A minibinder against a DUF1398 family protein

The target was a DUF1398 family protein from Parvibaculum sp., possibly a single domain of it. The site comprised a few strand residues and adjoining loops, with both charged and nonpolar side chains. The binder was a 70-residue minibinder.

Target sequence: MDERLVKSAHGMTFPDAVVRLAEAGVTRYTVDLIRFERTLYGSDDETLQDDVAINSMLEVAPRFSEAGVKAALAAVQAGKIDYAEFLRQIMAAGVASYAVFIKGRKIVYTGRDGDALAEPFPGGK

Starting binder sequence: ESVEEQLIREFPDLTPEFVERAFDPDLSLEEMQQLIDDWKEENGMPEEEYARLIRFFNRDVYPYNRRNRR

This is the structural model for those sequences.
């Protein structure tokens, strides 16, 4: 896993960041929204850990709302909200963590009690 | 090393008054947000440092305070 390439994905849009992370050797990553930490994995289970930046105090709601997650996704994909607001909205919908599967081309959003919503990458690709 | 000692080490420019206020176990999330926002505004804290402080408070200070509530 090329740590320099991983760092270069910072600030990119999701599609561009995924391409750059794949070039770095990342096959999947997880984001912990309780600790605001990201763990990235390579094909041989090599790991890299970095931080999730936030610009306001955020809490994960006690109840998981599939509709809330879908609404936040629609808004960010339409360009109506930025990533910071997206994080706030999915946490308000009860998301405690999410996993991005670059090879599997899907994202799984998970609540504290194991409720989950699997979504394809934006644009169905 | 305690959460308070970590805060002082990571953010040496914070005043003792701010630190004392931050570790009041009765602060709500909203009150803690306001405390940090007031600090940023009054001290011209750069956005990158503000983000570091918010994350530290959200991850470490607020949960610590909740565990030590009296």
């Amino acid at each position: 896993m090329d740590e320099r390439l991983v760092k270069s994905a910072h600030g990119m849009t999701f599609p561009d960041a995924v391409v750059r992370l794949a070039e770095a050797g990342v096959t999947r990553y997880t984001v912990d929204l309780i600790r605001f930490e990201r763990t990235l994995y390579g094909s041989d289970d090599e790991t890299l850990q970095d931080d999730v930046a936030i610009n306001s105090m955020l809490e994960v709601a006690p109840r998981f709302s599939e509709a809330g997650v879908k609404a936040a996704l629609a808004a960010v994909q339409a360009g109506k909200i930025d990533y910071a607001e997206f994080l706030r909205q999915i946490m308000a919908a009860g998301v405690a963590s999410y996993a991005v599967f670059i090879k599997g081309r899907k994202i799984v959003y998970t609540g504290r009690d194991g409720d989950a919503l699997a979504e394809p990458f934006p644009g169905g690709k | 090393e305690s959460v308070e000692e970590q805060l002082i080490r990571e953010f040496p420019d914070l005043t003792p008054e701010f630190v004392e206020r931050a570790f009041d176990p009765d602060l709500s999330l909203e009150e803690m947000q306001q405390l940090i926002d007031d600090w940023k505004e009054e001290n011209g804290m750069p956005e990158e440092e503000y983000a570091r402080l918010i994350r530290f408070f959200n991850r470490d200070v607020y949960p610590y305070n909740r565990r030590n509530r009296r």

Nothing was measured: every structure and outcome here came from a predictive model.

At the start, the binder's third and fourth helices met the target's loop from I54 to L58, with several side chains gathered around its M57. The binder's R55 and R59 reached a neighbouring patch formed by target R35, F36, E37 and D51. Each step edited the working design, the best binder so far, and was compared with it.

Step 1 changed L to K at position 29 and M to G at position 32. Both old residues, on the third helix, lay against target M57. Predicted affinity was lower, and the model could not place the binder reliably. Adding a charge and deleting a side chain probably stripped nonpolar cover from the methionine, though the edits' effects could not be separated.

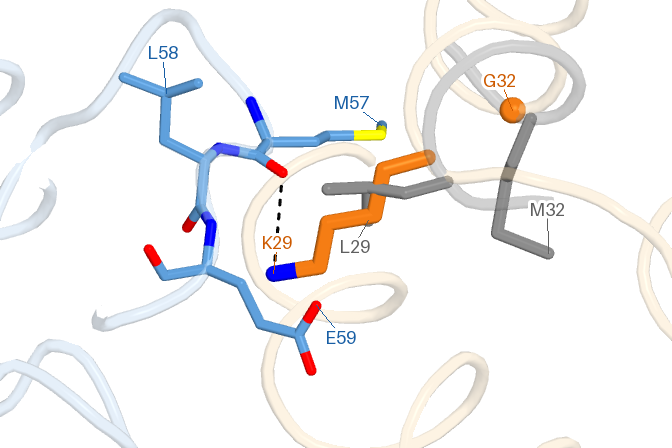
L to K at position 29 and M to G at position 32 near target M57, L58 and E59, with old side chains gray, new ones orange and target residues blue. These views use one predicted model apiece and draw its polar contacts as dashes; some don't hold up in repeat predictions, and the text doesn't count them.

Step 2 changed A to V at position 51, on the fourth helix, where alanine only grazed target I54. Computed binding went up, and the edit entered the working design. Valine rested on target A53, plausibly filling space that alanine had left open. Elsewhere, binder R59 gained a hydrogen bond to the backbone of target F36, and binder D60 a salt bridge with target R35.

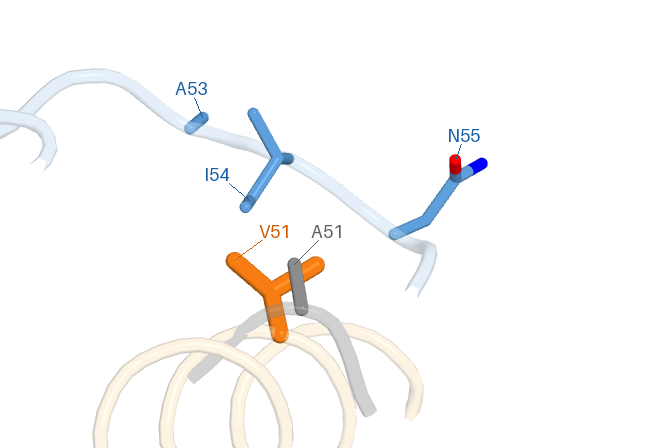
A to V at position 51, with target A53, I54 and N55.

Step 3 paired L to D at position 29 with I to F at position 54. The leucine had touched target M57 and L58, while the isoleucine lay along target residues 54 to 57. The pair was predicted to impair binding greatly, and no dependable complex emerged. A carboxylate beside nonpolar residues, a rigid ring crowding the loop, or both may have been responsible.

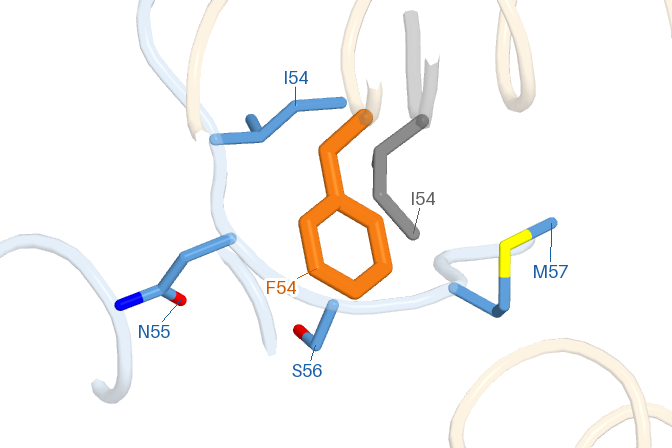
I to F at position 54, with target I54, N55, S56 and M57.

Step 4 changed I to K at position 36 and Y to F at position 62. Both old residues touched target M57, and the tyrosine also hydrogen-bonded to target E59. Predicted affinity was far lower, with the binder's position uncertain. Lysine brought charge to a nonpolar cluster and phenylalanine lacked the hydrogen-bonding hydroxyl, so either could have mattered.

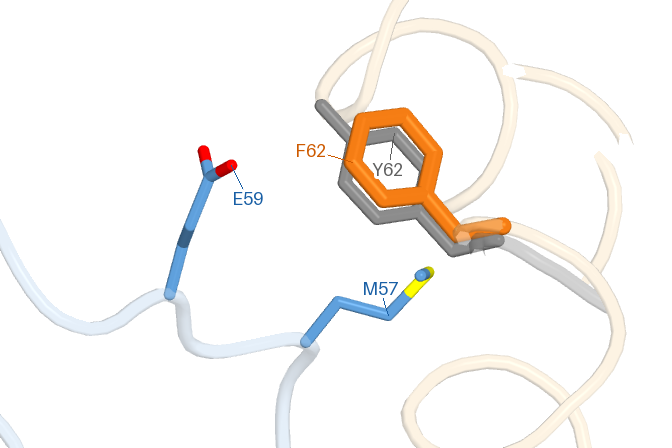
Y to F at position 62, with target M57 and E59.

Step 5 changed N to R at position 58. This asparagine sat against target F36, I54 and M57 and hydrogen-bonded to the backbone of target S56 and L58. Computed binding went down, and the model found no convincing arrangement. Asparagine's short amide can both donate and accept hydrogen bonds, a fit to the loop that the long, charged arginine probably could not reproduce.

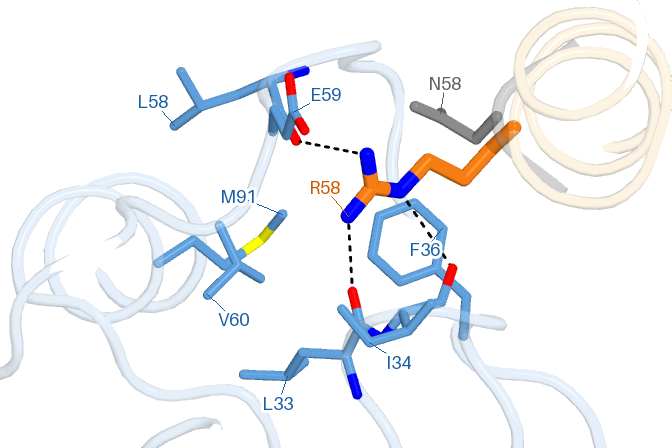
N to R at position 58, with nearby target residues including F36, L58 and E59.

Step 6 changed N to P at position 58, replacing the same backbone-binding asparagine. Predicted affinity fell sharply, again without a trustworthy placement. Proline offers no side-chain hydrogen bonds and tends to disrupt helices, which may explain why it fared worse than arginine.

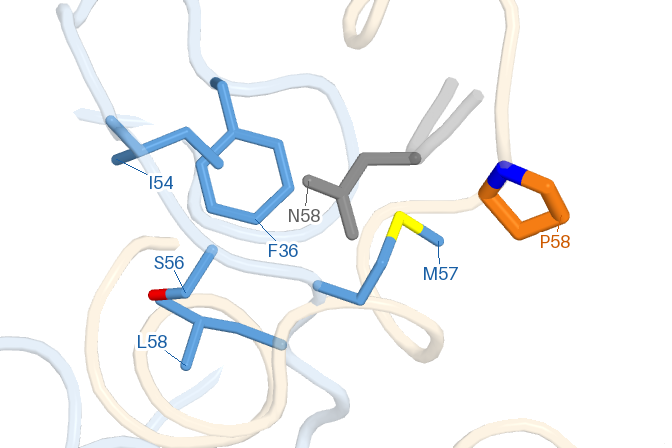
N to P at position 58, laid onto the earlier design's pose, with target F36, I54, S56, M57 and L58.

Step 7 changed R to K at position 59. The arginine lay against target R35 despite their like charges, hydrogen-bonded to the backbone of target R35 and F36, and formed a salt bridge with target D51. The edit was predicted to impair binding. Lysine stayed beside R35 but made none of those bonds, and binder D60 lost its salt bridge too. Arginine's broad guanidinium group likely offset the repulsion by reaching several partners at once.

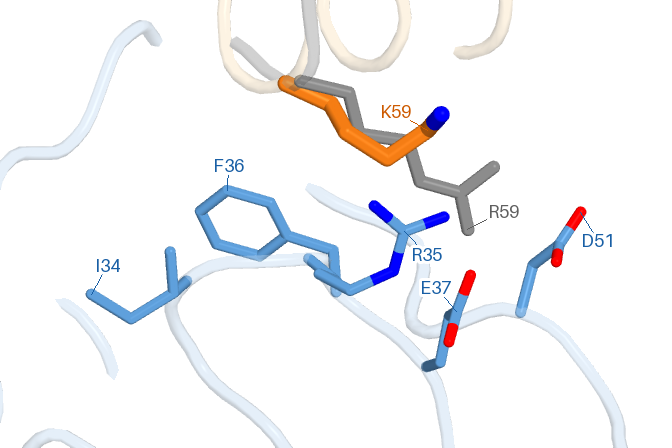
R to K at position 59, with target R35, F36, E37 and D51.

Step 8 combined Q to S at position 33 with R to H at position 59. The glutamine touched target S56 and M57 and hydrogen-bonded to the M57 backbone, while the arginine held the patch around target R35. Computed binding went down steeply, and the docking became unreliable. Both replacements were shorter and may have fallen short of their partners.

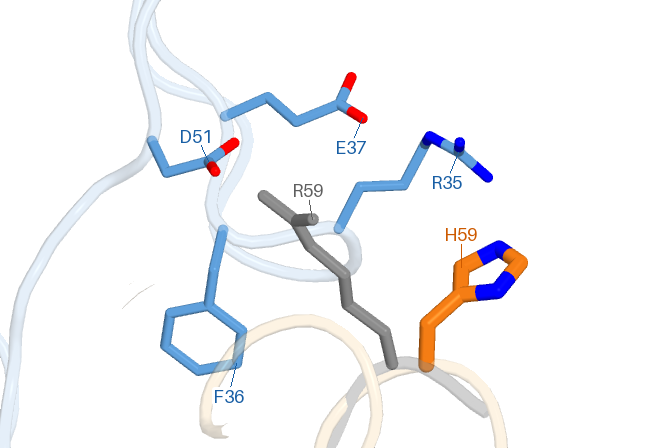
R to H at position 59, with target R35, F36, E37 and D51.

Step 9 changed R to D at position 55, where arginine formed a salt bridge with target D51. Predicted affinity was lower, and the complex was poorly defined. Aspartate presumably repelled the target's carboxylate.

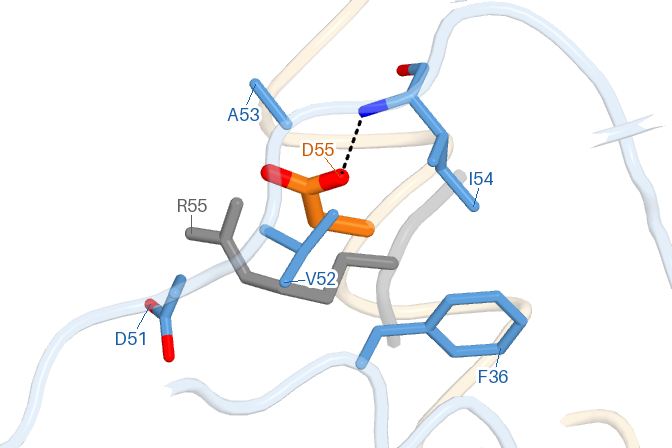
R to D at position 55, with target F36, D51, V52, A53 and I54.

Step 10 changed I to L at position 36 and R to K at position 66. The isoleucine touched target M57, whereas the arginine, on the fourth helix, had no consistent partner. Together they were predicted to improve binding, and both were carried forward. Leucine kept the methionine contact, and lysine formed a salt bridge with target E59. Binder E47 gained a hydrogen bond to target N55 as binder Y50 let go of it. The new charge pair was a plausible benefit, but neither edit was tested alone.

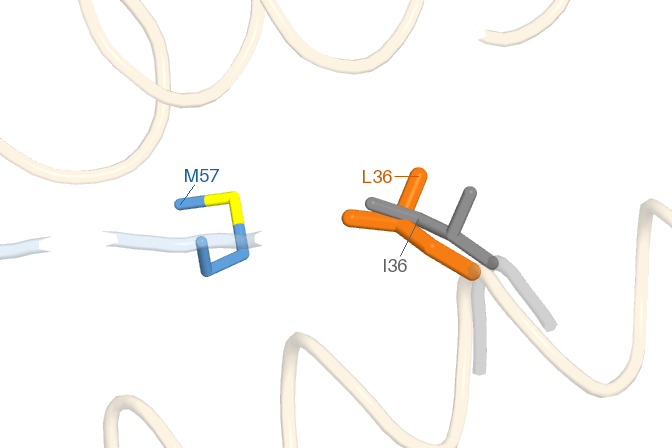
I to L at position 36, with target M57.

Step 11 changed V to L at position 51 and R to G at position 59. The valine by then touched target A53, I54 and N55, and the arginine contacted target R35, F36, E37 and D51. Predicted affinity was much lower, with no credible placement. Glycine removed the side chain and tends to loosen helices, and the larger leucine may have added crowding.

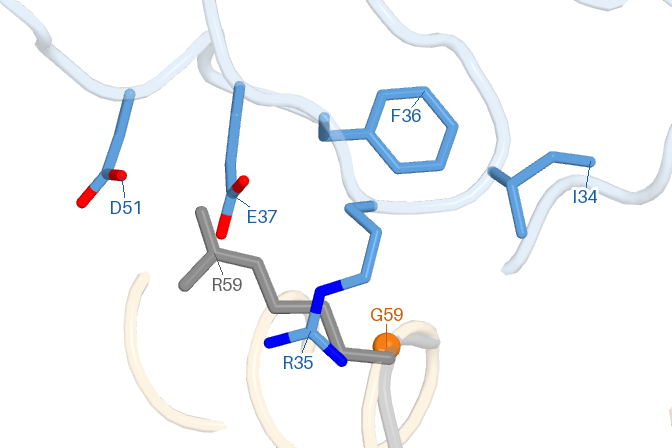
R to G at position 59, with target R35, F36, E37 and D51.

Step 12 changed V to I at position 51 and I to L at position 54, residues that together covered target A53 through M57. Computed binding dropped a long way. Leucine kept its predecessor's partners, the new isoleucine touched only A53, and binder E47 lost its bond to target N55. These modest shifts did not explain so large a fall, though they hinted that exact shape mattered here.

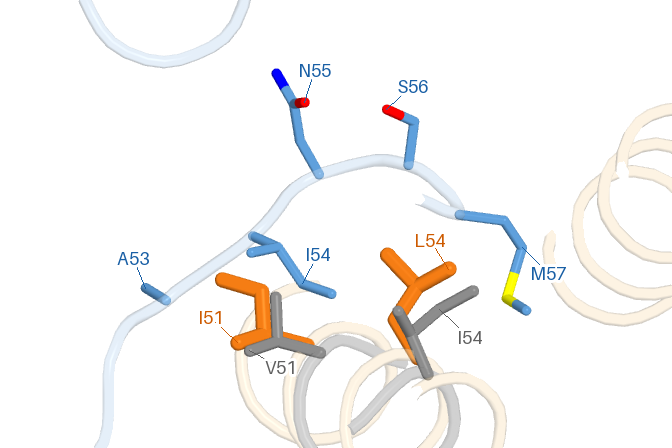
V to I at position 51 and I to L at position 54, with target A53 through M57.

Step 13 changed Y to E at position 62, where the ring rested on target M57 and E59. This was predicted to impair binding. Glutamate scarcely reached the methionine, and binder Q33 and I54 also stopped packing against it. Losing the ring probably loosened that cluster, while a negative charge was a poor neighbour for target E59.

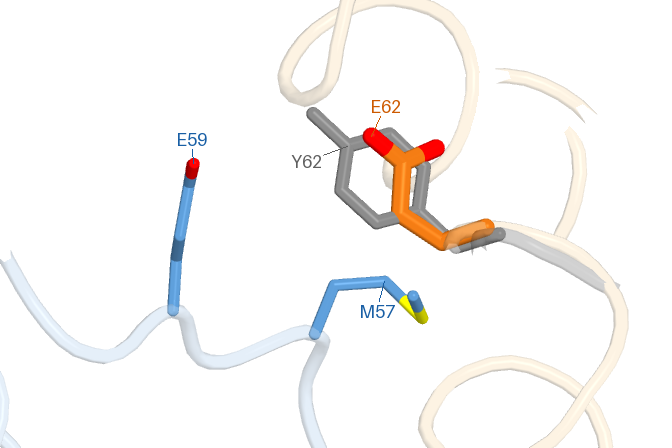
Y to E at position 62, with target M57 and E59.

Step 14 changed Q to V at position 33, replacing the glutamine that touched target S56 and bonded to the backbone of target M57. Predicted affinity was far lower, and the model could not settle on a binding mode. Valine's side chain cannot hydrogen-bond, which suggested that glutamine's reach and amide both mattered.

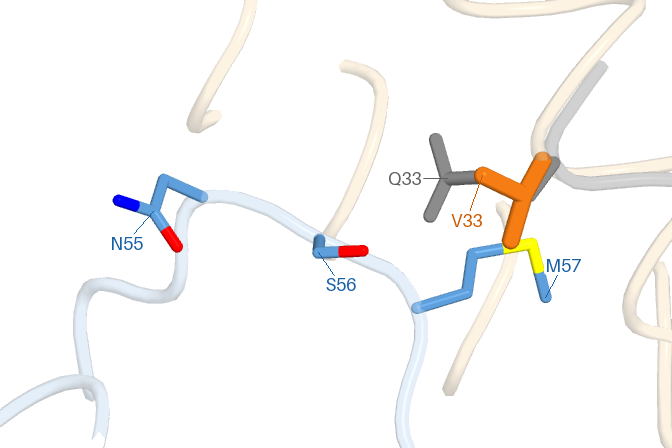
Q to V at position 33, with target N55, S56 and M57.

Step 15 changed R to H at position 59, this time alone, in place of the arginine spanning target R35, F36, E37 and D51. Computed binding went down. Histidine touched and hydrogen-bonded only to R35. Binder R55 picked up target F36 and E37, but binder D60 lost its salt bridge. Like lysine, histidine apparently could not sustain arginine's network.

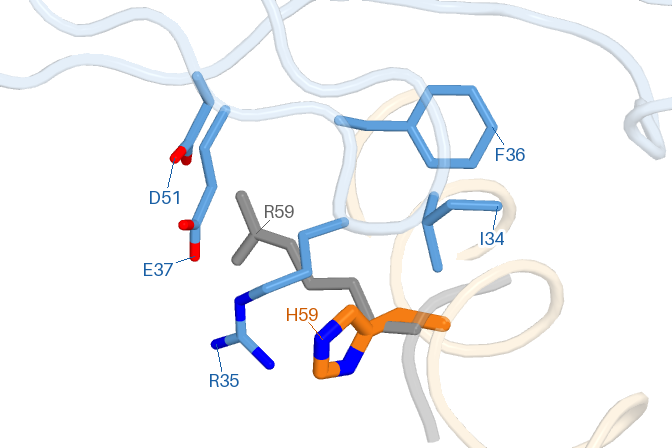
R to H at position 59, with target R35, F36, E37 and D51.

Step 16 changed L to W at position 29 and Q to F at position 33. The leucine touched target M57 and L58, and the glutamine bonded to the M57 backbone. The pair was predicted to impair binding severely, leaving the binder without a reliable position. The rings may have been too bulky, and phenylalanine could not replace the hydrogen bond.

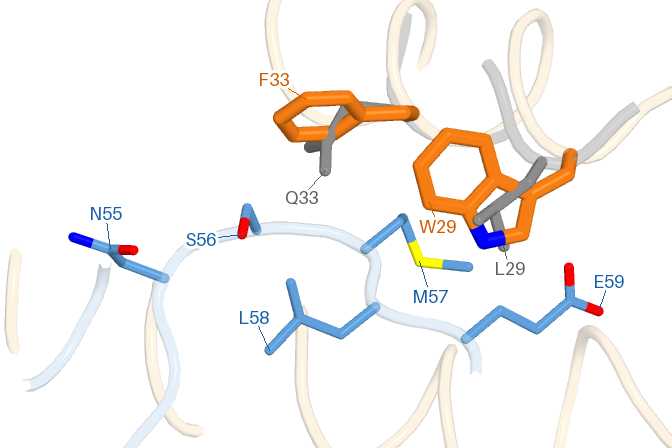
L to W at position 29 and Q to F at position 33, with target N55 through E59.

Step 17 changed R to H at position 55 and D to E at position 60. The old residues formed salt bridges with target D51 and R35, respectively. Predicted affinity was higher, and both edits joined the working design. Histidine lay against target D51 and hydrogen-bonded to the backbone of target F36, while glutamate kept the R35 bridge. Binder R59 now packed on F36, giving up its bonds to that residue's backbone and to D51. Salt bridges to D51 thus seemed dispensable, although the gain could not be assigned to either edit.

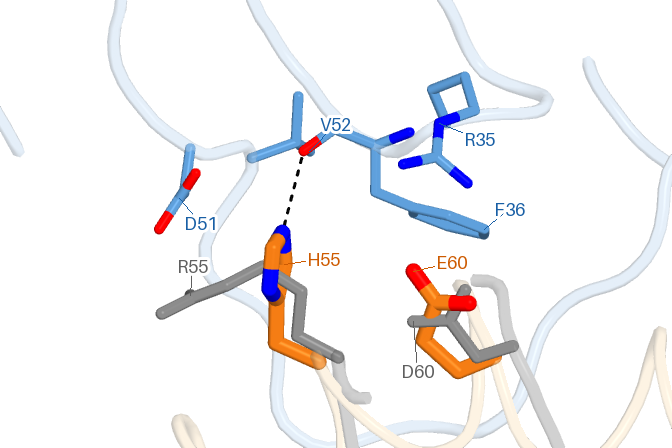
R to H at position 55 and D to E at position 60, with target R35, F36, D51 and V52.

Step 18 changed F to I at position 57, where the ring lay against target M57. Computed binding went down substantially. Isoleucine still touched the methionine, but binder E47 and Y50 lost target N55, and binder L29 lost target L58, despite a few new contacts elsewhere. Aromatic rings pack well against methionine, and the smaller, branched side chain may have shifted how the helices sat.

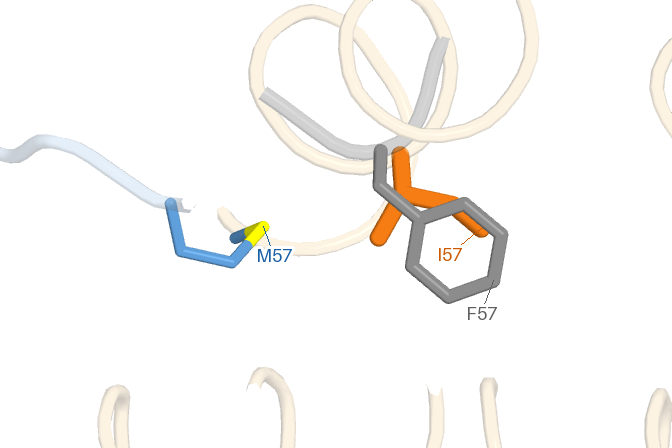
F to I at position 57, with target M57.

The best design overall came from step 17 and carried V51, L36, K66, H55 and E60 in place of the starting residues. Its predicted affinity was far higher than the start's, and its interface was modelled with confidence.

Final binder sequence: ESVEEQLIREFPDLTPEFVERAFDPDLSLEEMQQLLDDWKEENGMPEEEYVRLIHFFNREVYPYNKRNRR

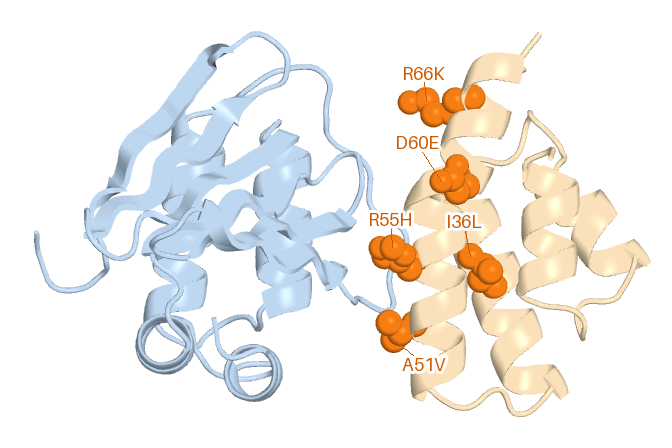
The whole final complex, with the target pale blue, the binder pale orange and side chains that differ from the start as orange spheres.

The predictions favored enclosing target M57 with nonpolar side chains at binder positions 29, 32, 36 and 54 and aromatic rings at 57 and 62. Binder Q33 and N58 supplied amides that bonded to the loop's backbone, and V51 fitted beside target A53. Around this core, the favored design had binder R59 and E60 pairing with target E37 and R35, binder H55 reaching the backbone of target F36, and binder K66 pairing with target E59.

The predictions disfavored charges in the methionine cluster, aspartate facing target D51, and every replacement tried for binder Q33, N58 or R59. Bulkier residues at binder positions 29 and 54, and even conservative swaps at 51 and 54, also fared badly, though only paired edits tested them.